# Mutations in a minibinder against a bacterial HTH arsR-type domain-containing protein

The target is a bacterial HTH arsR-type domain-containing protein.

Target sequence: MVKKQSDVCELFCYNKSKVTTLKKSMLSGKKVIGLTDIFRVLADNTRIKILFALSQGELCVCDLSHVLGLSLSAVSHQLRMLRNLRLVKYRSEGRMAFYSLDNVHIMKLVKEGIRHISK

Starting minibinder sequence: SARAELLELIGVLWELYDNLRFGGPREKVEELLAELRRMAERAARRDAEAGRHYEALVRIYQDLLDNPGISEAEFDRRADEAERHLAEIDRLA

Backbone model:
Amino acid sequence: MVKKQSDVCELFCYNKSKVTTLKKSMLSGKKVIGLTDIFRVLADNTRIKILFALSQGELCVCDLSHVLGLSLSAVSHQLRMLRNLRLVKYRSEGRMAFYSLDNVHIMKLVKEGIRHISK
Amino acid sequence: SARAELLELIGVLWELYDNLRFGGPREKVEELLAELRRMAERAARRDAEAGRHYEALVRIYQDLLDNPGISEAEFDRRADEAERHLAEIDRLA
Repeated sequence: MVKKQSDVCELFCYNKSKVTTLKKSMLSGKKVIGLTDIFRVLADNTRIKILFALSQGELCVCDLSHVLGLSLSAVSHQLRMLRNLRLVKYRSEGRMAFYSLDNVHIMKLVKEGIRHISK
Repeated sequence: SARAELLELIGVLWELYDNLRFGGPREKVEELLAELRRMAERAARRDAEAGRHYEALVRIYQDLLDNPGISEAEFDRRADEAERHLAEIDRLA
């Protein structure tokens, strides 16, 4: 019984072993979507500025309002967009919330981007 | 002051959002809603328009607490609605 073949390329595979391995090890659809969502959220000048500012240390919404020249409510909205993808976290101190990057991986992502454009 | 109260409101709303969105304790959410209701009562005594926006915030987050099975997309649509009321409170302050 002959197995149906792929129809995407009419030429033989130059590196059939690697092609076969990559087909088996490709990112799941869920991971592709998740990664795409992160980059879509990062494709915004204001959110990039927030992530850079938070890479320097934690800040409250008032600090970010001054840094960005935006209203408190506008900054709060931007922080929610970042929180939905777990790019930022917060801690409470009394009635104040202080925001930071969610983890070291987000920090590295920001720094690598800066390194890339600075060369 | 009005600005200090706005900062407190943003903190309360952020905690409500985070605990409801990401599975915080129900008791914490109820405590935060009670605080938001007290803020709404104070706001209504000072300015009926501001009070109506605070009341809308209470309604939105109470509804979210009462309906934990809604989709993340619908949850975030309600949060967008709440942020429009916050923007009006910010403008009035």

Every structure and effect described here is a computed prediction, not a measurement.

## W14M and E15Q

Both mutations lie in the binder's first helix. Trp14 rests against target Leu79, Arg83, Tyr90 and Tyr99, while Glu15 touches target Tyr90 and hydrogen-bonds to Ser92. The design is a poorer predicted binder than the starting sequence. It has no reliable modelled placement on the target. Flexible methionine may fill this partly aromatic site less well than a ring, but its effect cannot be separated from that of Gln15.

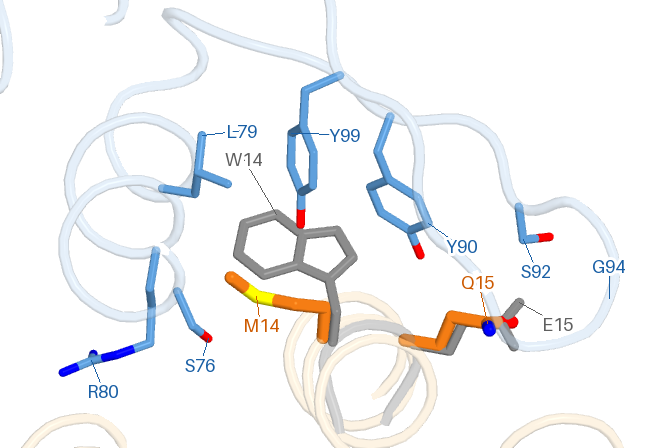
W14M and E15Q near target Leu79, Tyr90, Ser92 and Tyr99, with old side chains in gray, new ones in orange and target residues in blue. Throughout, dashed lines are the polar contacts of just the one model drawn; the text goes by what most predictions agree on, which may be fewer bonds.

## L7M

Leu7, in the first helix, contacts target Cys62 and Leu72. With methionine here, predicted affinity is essentially unchanged, and the starting design stays. Met7 keeps those contacts and reaches target Met96, while binder Glu15 loses its hydrogen bond to target Ser92. This hydrophobic patch seems to accept either nonpolar side chain.

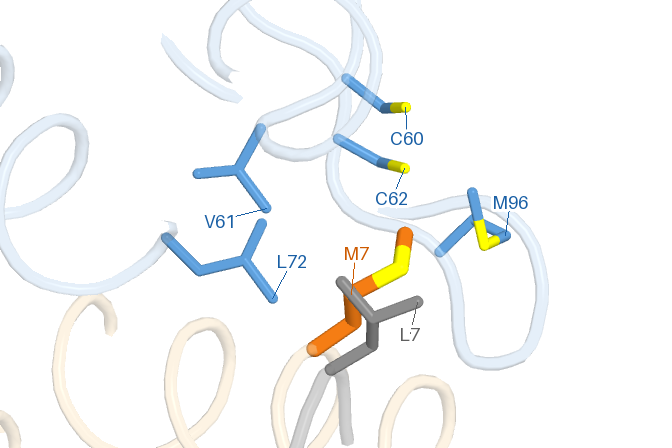
L7M beside target Val61, Cys62, Leu72 and Met96.

## E15Q and D90R

Binder Glu15 contacts target Tyr90 and Ser92. Binder Asp90, in the fourth helix, hydrogen-bonds to the backbone and side chain of target Ser73. The modelled interface deteriorates sharply, and no dependable pose emerges. A long, positive arginine probably cannot replace a short acceptor of hydrogen bonds, although Gln15 may share the responsibility.

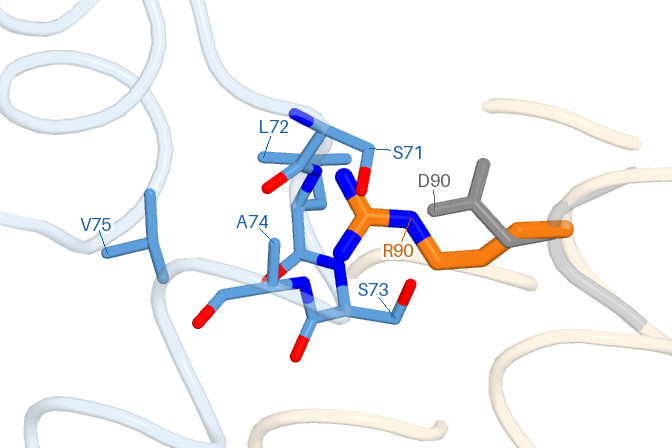
D90R, overlaid on the earlier design's pose, near target Ser71, Leu72 and Ser73.

## D18S

Asp18, in the first helix, forms a salt bridge with target Arg83 and touches Tyr90. Serine makes no appreciable difference to predicted binding and is not kept. Ser18 hydrogen-bonds to target Arg83, which suggests that a neutral polar partner can stand in for the charge.

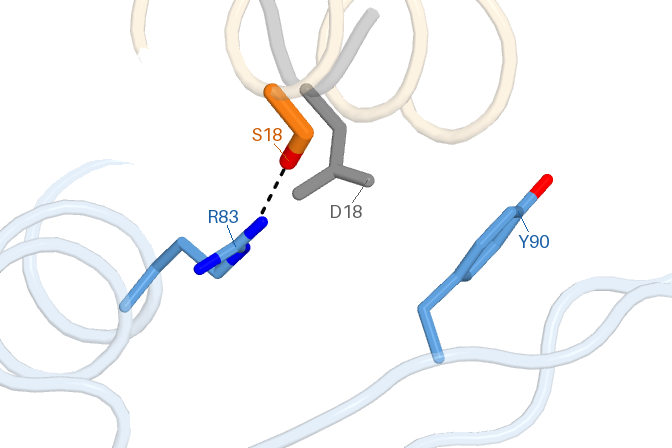
D18S with target Arg83 and Tyr90.

## E15W and D80L

This design replaces binder Glu15, next to target Tyr90 and Ser92, and binder Asp80, which forms a salt bridge from the fourth helix to target Arg80. Together the mutations are expected to hurt, and they are discarded. The binder's position becomes uncertain. Leucine cannot pair with arginine, and tryptophan may crowd the target's strand, so either could account for the loss.

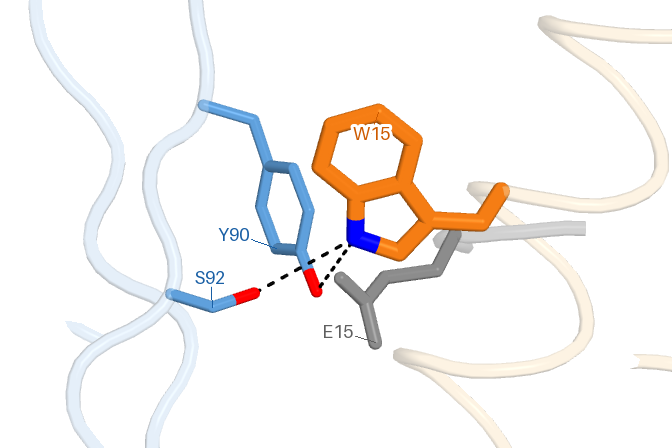
E15W next to target Tyr90 and Ser92.

## D80N

Binder Asp80, the salt-bridge partner of target Arg80, becomes an amide of similar size. Predicted affinity holds level, so the starting design remains the best design so far. Asn80 hydrogen-bonds to the same arginine. The charge appears dispensable here when a polar contact survives.

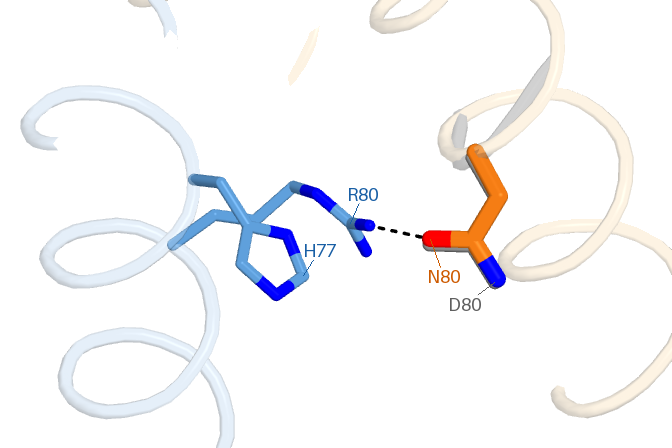
D80N with target His77 and Arg80.

## E8Y

Glu8, in the first helix, lies against Arg95 in a target loop without forming a salt bridge. The tyrosine variant is a better predicted binder and becomes the best design so far. Tyr8 also lies against target Arg95, and an aromatic ring plausibly offers the flat, positive guanidinium group a better surface. Nearby, binder Glu5 gains a salt bridge to that arginine, and binder Gly11 gains a backbone hydrogen bond to target Tyr90. These may contribute too, although the bond from binder Glu15 to target Ser92 is lost.

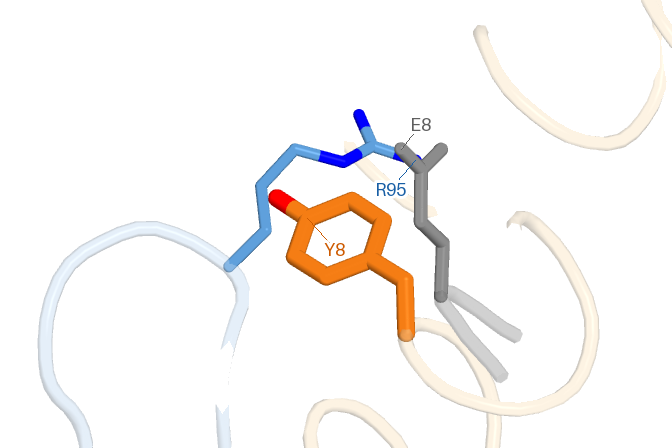
E8Y beside target Arg95.

## F22Q and D90Q

Binder Phe22, in the first helix, leans on target Arg83. Binder Asp90 now hydrogen-bonds to the backbone of target Leu72 and Ser73, and to the serine's side chain. Predicted affinity is much lower with the two glutamines, and the Tyr8 design stays ahead. No trustworthy arrangement of the complex results. Losing the ring, the short carboxylate or both could explain the drop.

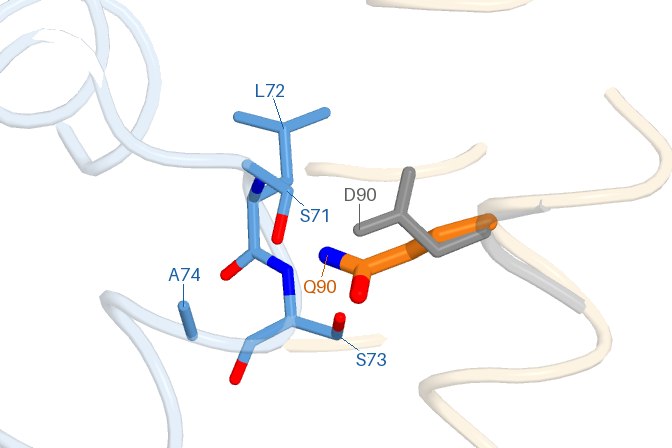
D90Q, overlaid on the earlier design's pose, near target Ser71, Leu72 and Ser73.

## E15P

In the best design so far, binder Glu15 touches and hydrogen-bonds to target Tyr90. Proline is expected to hurt and is not carried forward. Pro15 still touches the tyrosine but cannot hydrogen-bond to it. Binder Glu5 and Gly11 also lose their bonds to target Arg95 and Tyr90, respectively. Proline lacks the amide hydrogen that a helix needs, so it may distort this stretch of the interface.

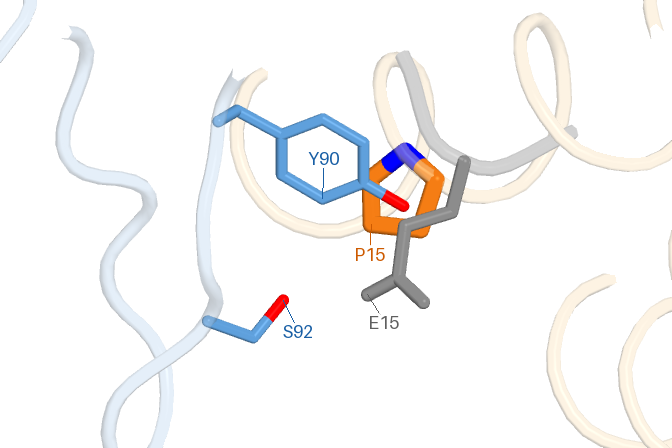
E15P next to target Tyr90 and Ser92.

## L7M and R21K

In the first helix, Leu7 contacts target Cys62 and Leu72, and Arg21 only grazes target Asn84. The modelled interface improves, and both mutations join Tyr8 in the best design so far. Met7 extends its contacts to target Val61 and Met96, while Lys21 hydrogen-bonds to target Asn84. L7M alone was neutral in the starting design, which hints at a role for the lysine. However, the background has changed and R21K is not tested alone, so the gain belongs to the pair.

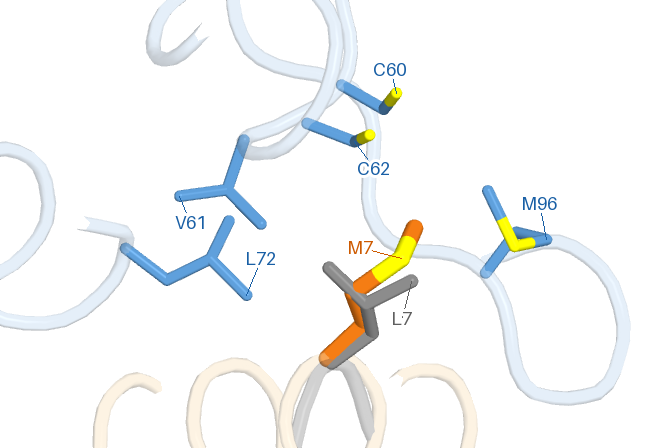
L7M among target Val61, Cys62, Leu72 and Met96.

## D76Q

Binder Asp76, in the fourth helix, forms a salt bridge with target Arg80. With glutamine, the design is about as good a predicted binder as before, and it is not adopted. Gln76 hydrogen-bonds to the arginine, again suggesting that a neutral polar group suffices. Elsewhere, binder Asp90 gains a hydrogen bond to target Ser71, while binder Lys21 loses its bond to target Asn84.

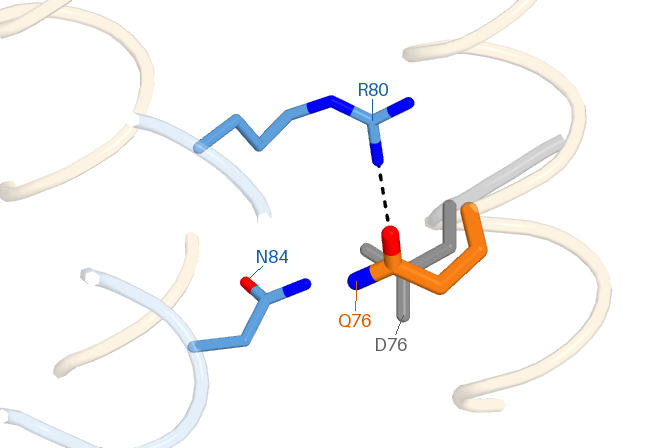
D76Q with target Arg80 and Asn84.

## W14F

Binder Trp14 now spans target Leu79, Arg83, Val88, Lys89, Tyr90 and Tyr99. Predicted affinity is higher with phenylalanine, which enters the best design so far. Phe14 gives up target Val88 and Lys89 but keeps the other contacts, and binder Asp18 regains its contact with target Tyr90. The smaller ring may sit more comfortably while preserving the aromatic character that methionine lacks.

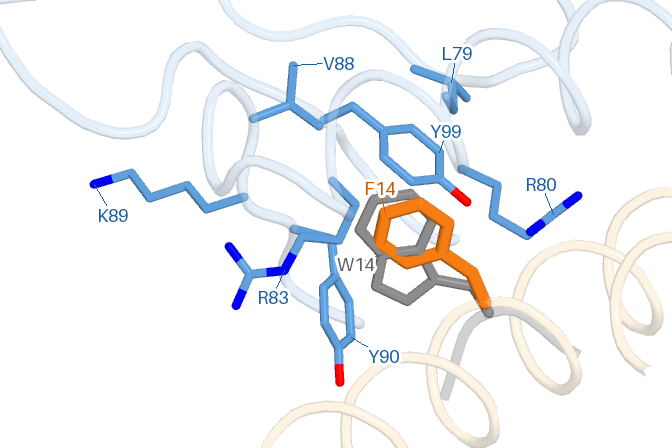
W14F among target Leu79, Arg83, Val88, Lys89, Tyr90 and Tyr99.

## Y8K

Binder Tyr8 lies along target Arg95. Lysine in its place gives a far poorer predicted binder, so the tyrosine stays. Lys8 still touches the arginine but brings a positive charge close to it. Repulsion and the loss of the ring are the likely causes.

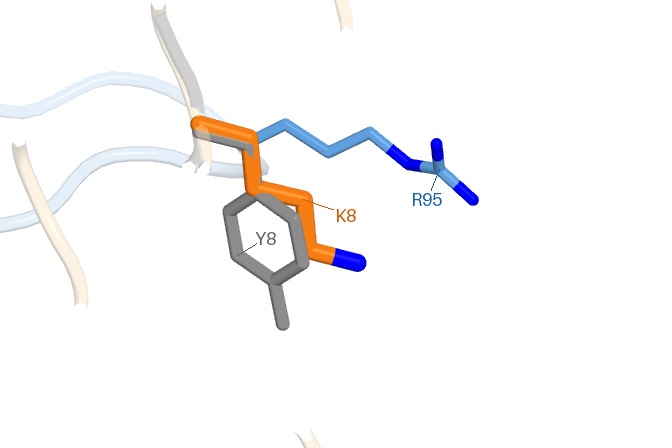
Y8K beside target Arg95.

## E5L and F22Y

These mutations lie toward opposite ends of the first helix. Glu5 forms a salt bridge with target Arg95, and Phe22 contacts target Arg83, Asn84 and Arg86. The pair is expected to hurt considerably and is dropped. Leu5 makes only marginal contact with target Arg95. Tyr22 hydrogen-bonds to the backbone of target Arg83 and still touches Arg86, but no longer Asn84. The missing salt bridge is a plausible cause, though an effect of the added hydroxyl cannot be excluded.

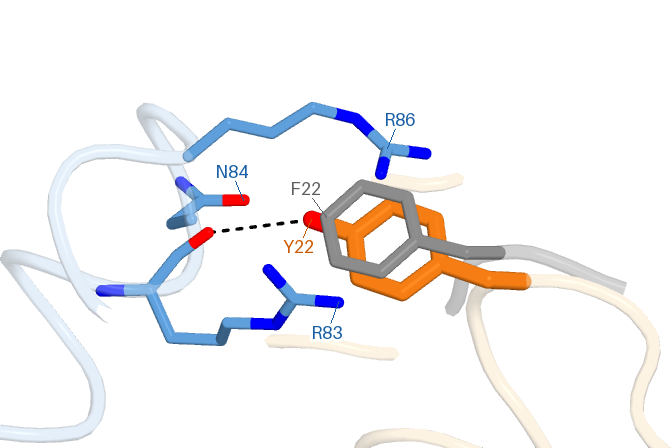
F22Y near target Arg83, Asn84 and Arg86.

## Y17K and D90E

Binder Tyr17, in the first helix, rests on target Arg80 and hydrogen-bonds to Asn84. Binder Asp90 bonds to target Leu72 and Ser73. Predicted affinity falls steeply, leaving the best design so far unchanged. The complex cannot be modelled with confidence. Lysine would put a positive charge by the target's arginine, and glutamate may be too long for the bonds that aspartate makes, but neither effect is isolated.

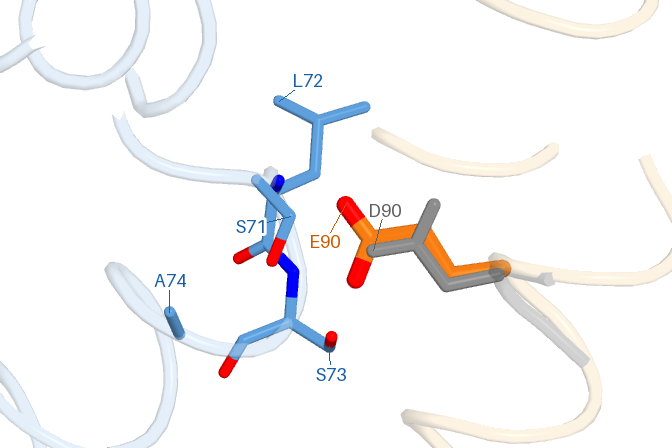
D90E, overlaid on the earlier design's pose, near target Ser71, Leu72 and Ser73.

## L86D

Binder Leu86, in the fourth helix, sits against target Ser73. The modelled interface deteriorates greatly with aspartate, and the leucine is retained. The variant has no well-defined docking position. So modest a contact hardly explains the loss. Burying a charge may be costly here, or the leucine may support the binder's own helical bundle.

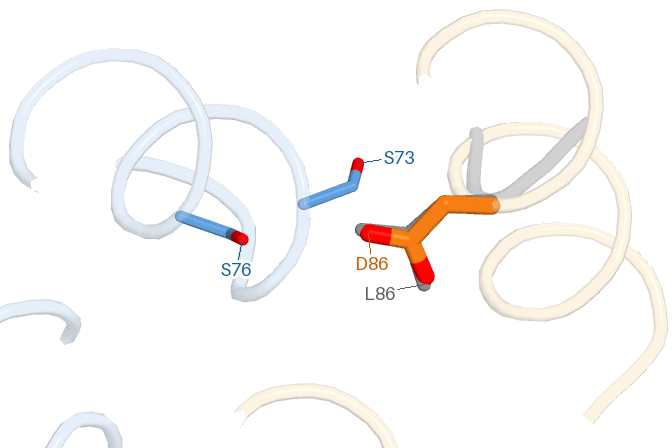
L86D near target Ser73 and Ser76.

## D76Q and E83D

Binder Asp76 and Glu83, both in the fourth helix, form salt bridges with target Arg80. Glu83 also lies against that arginine and against target His77, to which it hydrogen-bonds. The design is a better predicted binder, and both mutations are kept. Gln76 hydrogen-bonds to target Arg80 and Asn84, while the shorter Asp83 retains the salt bridge and the histidine contacts. The pair may fit more neatly around the arginine. D76Q alone was neutral in an earlier background, so Asp83 may matter, but its contribution is not isolated.

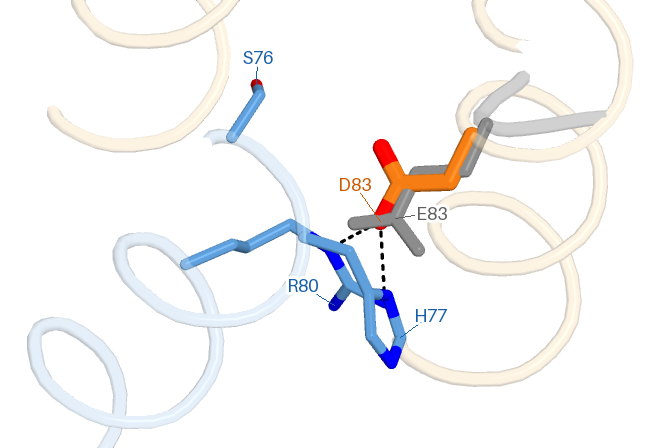
E83D with target Ser76, His77 and Arg80.

## The best design overall

The design carrying L7M, E8Y, W14F, R21K, D76Q and E83D is the best overall. It is a far better predicted binder than the starting design, and its interface is modelled with confidence.

Final sequence: SARAELMYLIGVLFELYDNLKFGGPREKVEELLAELRRMAERAARRDAEAGRHYEALVRIYQDLLDNPGISEAEFQRRADEADRHLAEIDRLA

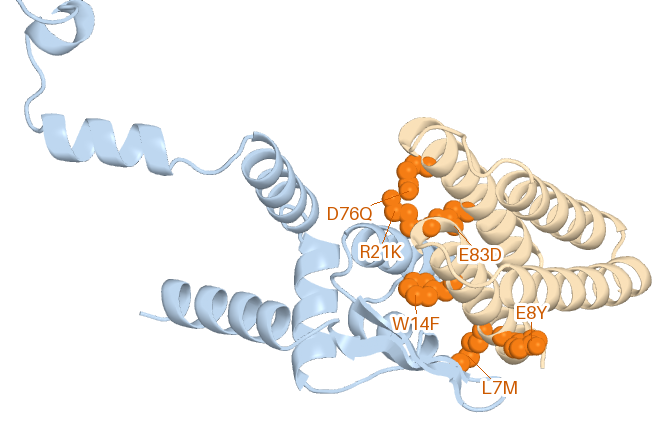
The whole final complex, with the target in pale blue, the binder in pale orange and side chains that differ from the start as orange spheres.

## What the predictions favor for this target

The binder's first and fourth helices carry the interface. Along the first, the predictions favor nonpolar side chains at positions 6, 7 and 10 around target Leu72 and its hydrophobic neighbours. At position 14, phenylalanine is preferred to tryptophan against target Leu79, Arg83, Tyr90 and Tyr99.

The target's arginines appear to suit aromatic rings combined with acidic or polar partners. Target Arg95 meets binder Tyr8 and Glu5, and target Arg83 meets binder Phe22 and Asp18. Target Arg80 meets binder Tyr17, Gln76, Asp80 and Asp83. Neutral hydrogen-bonding residues are individually tolerated at binder positions 18, 76 and 80. Target Asn84 takes hydrogen bonds from binder Tyr17, Lys21 and Gln76.

Near target Ser73, the predictions favor keeping binder Leu86 and Asp90. Every design that replaces Asp90 is a much poorer predicted binder, though each carries a second mutation. The clearest changes to avoid in the binder are a positive charge at position 8, proline at position 15 and aspartate at position 86.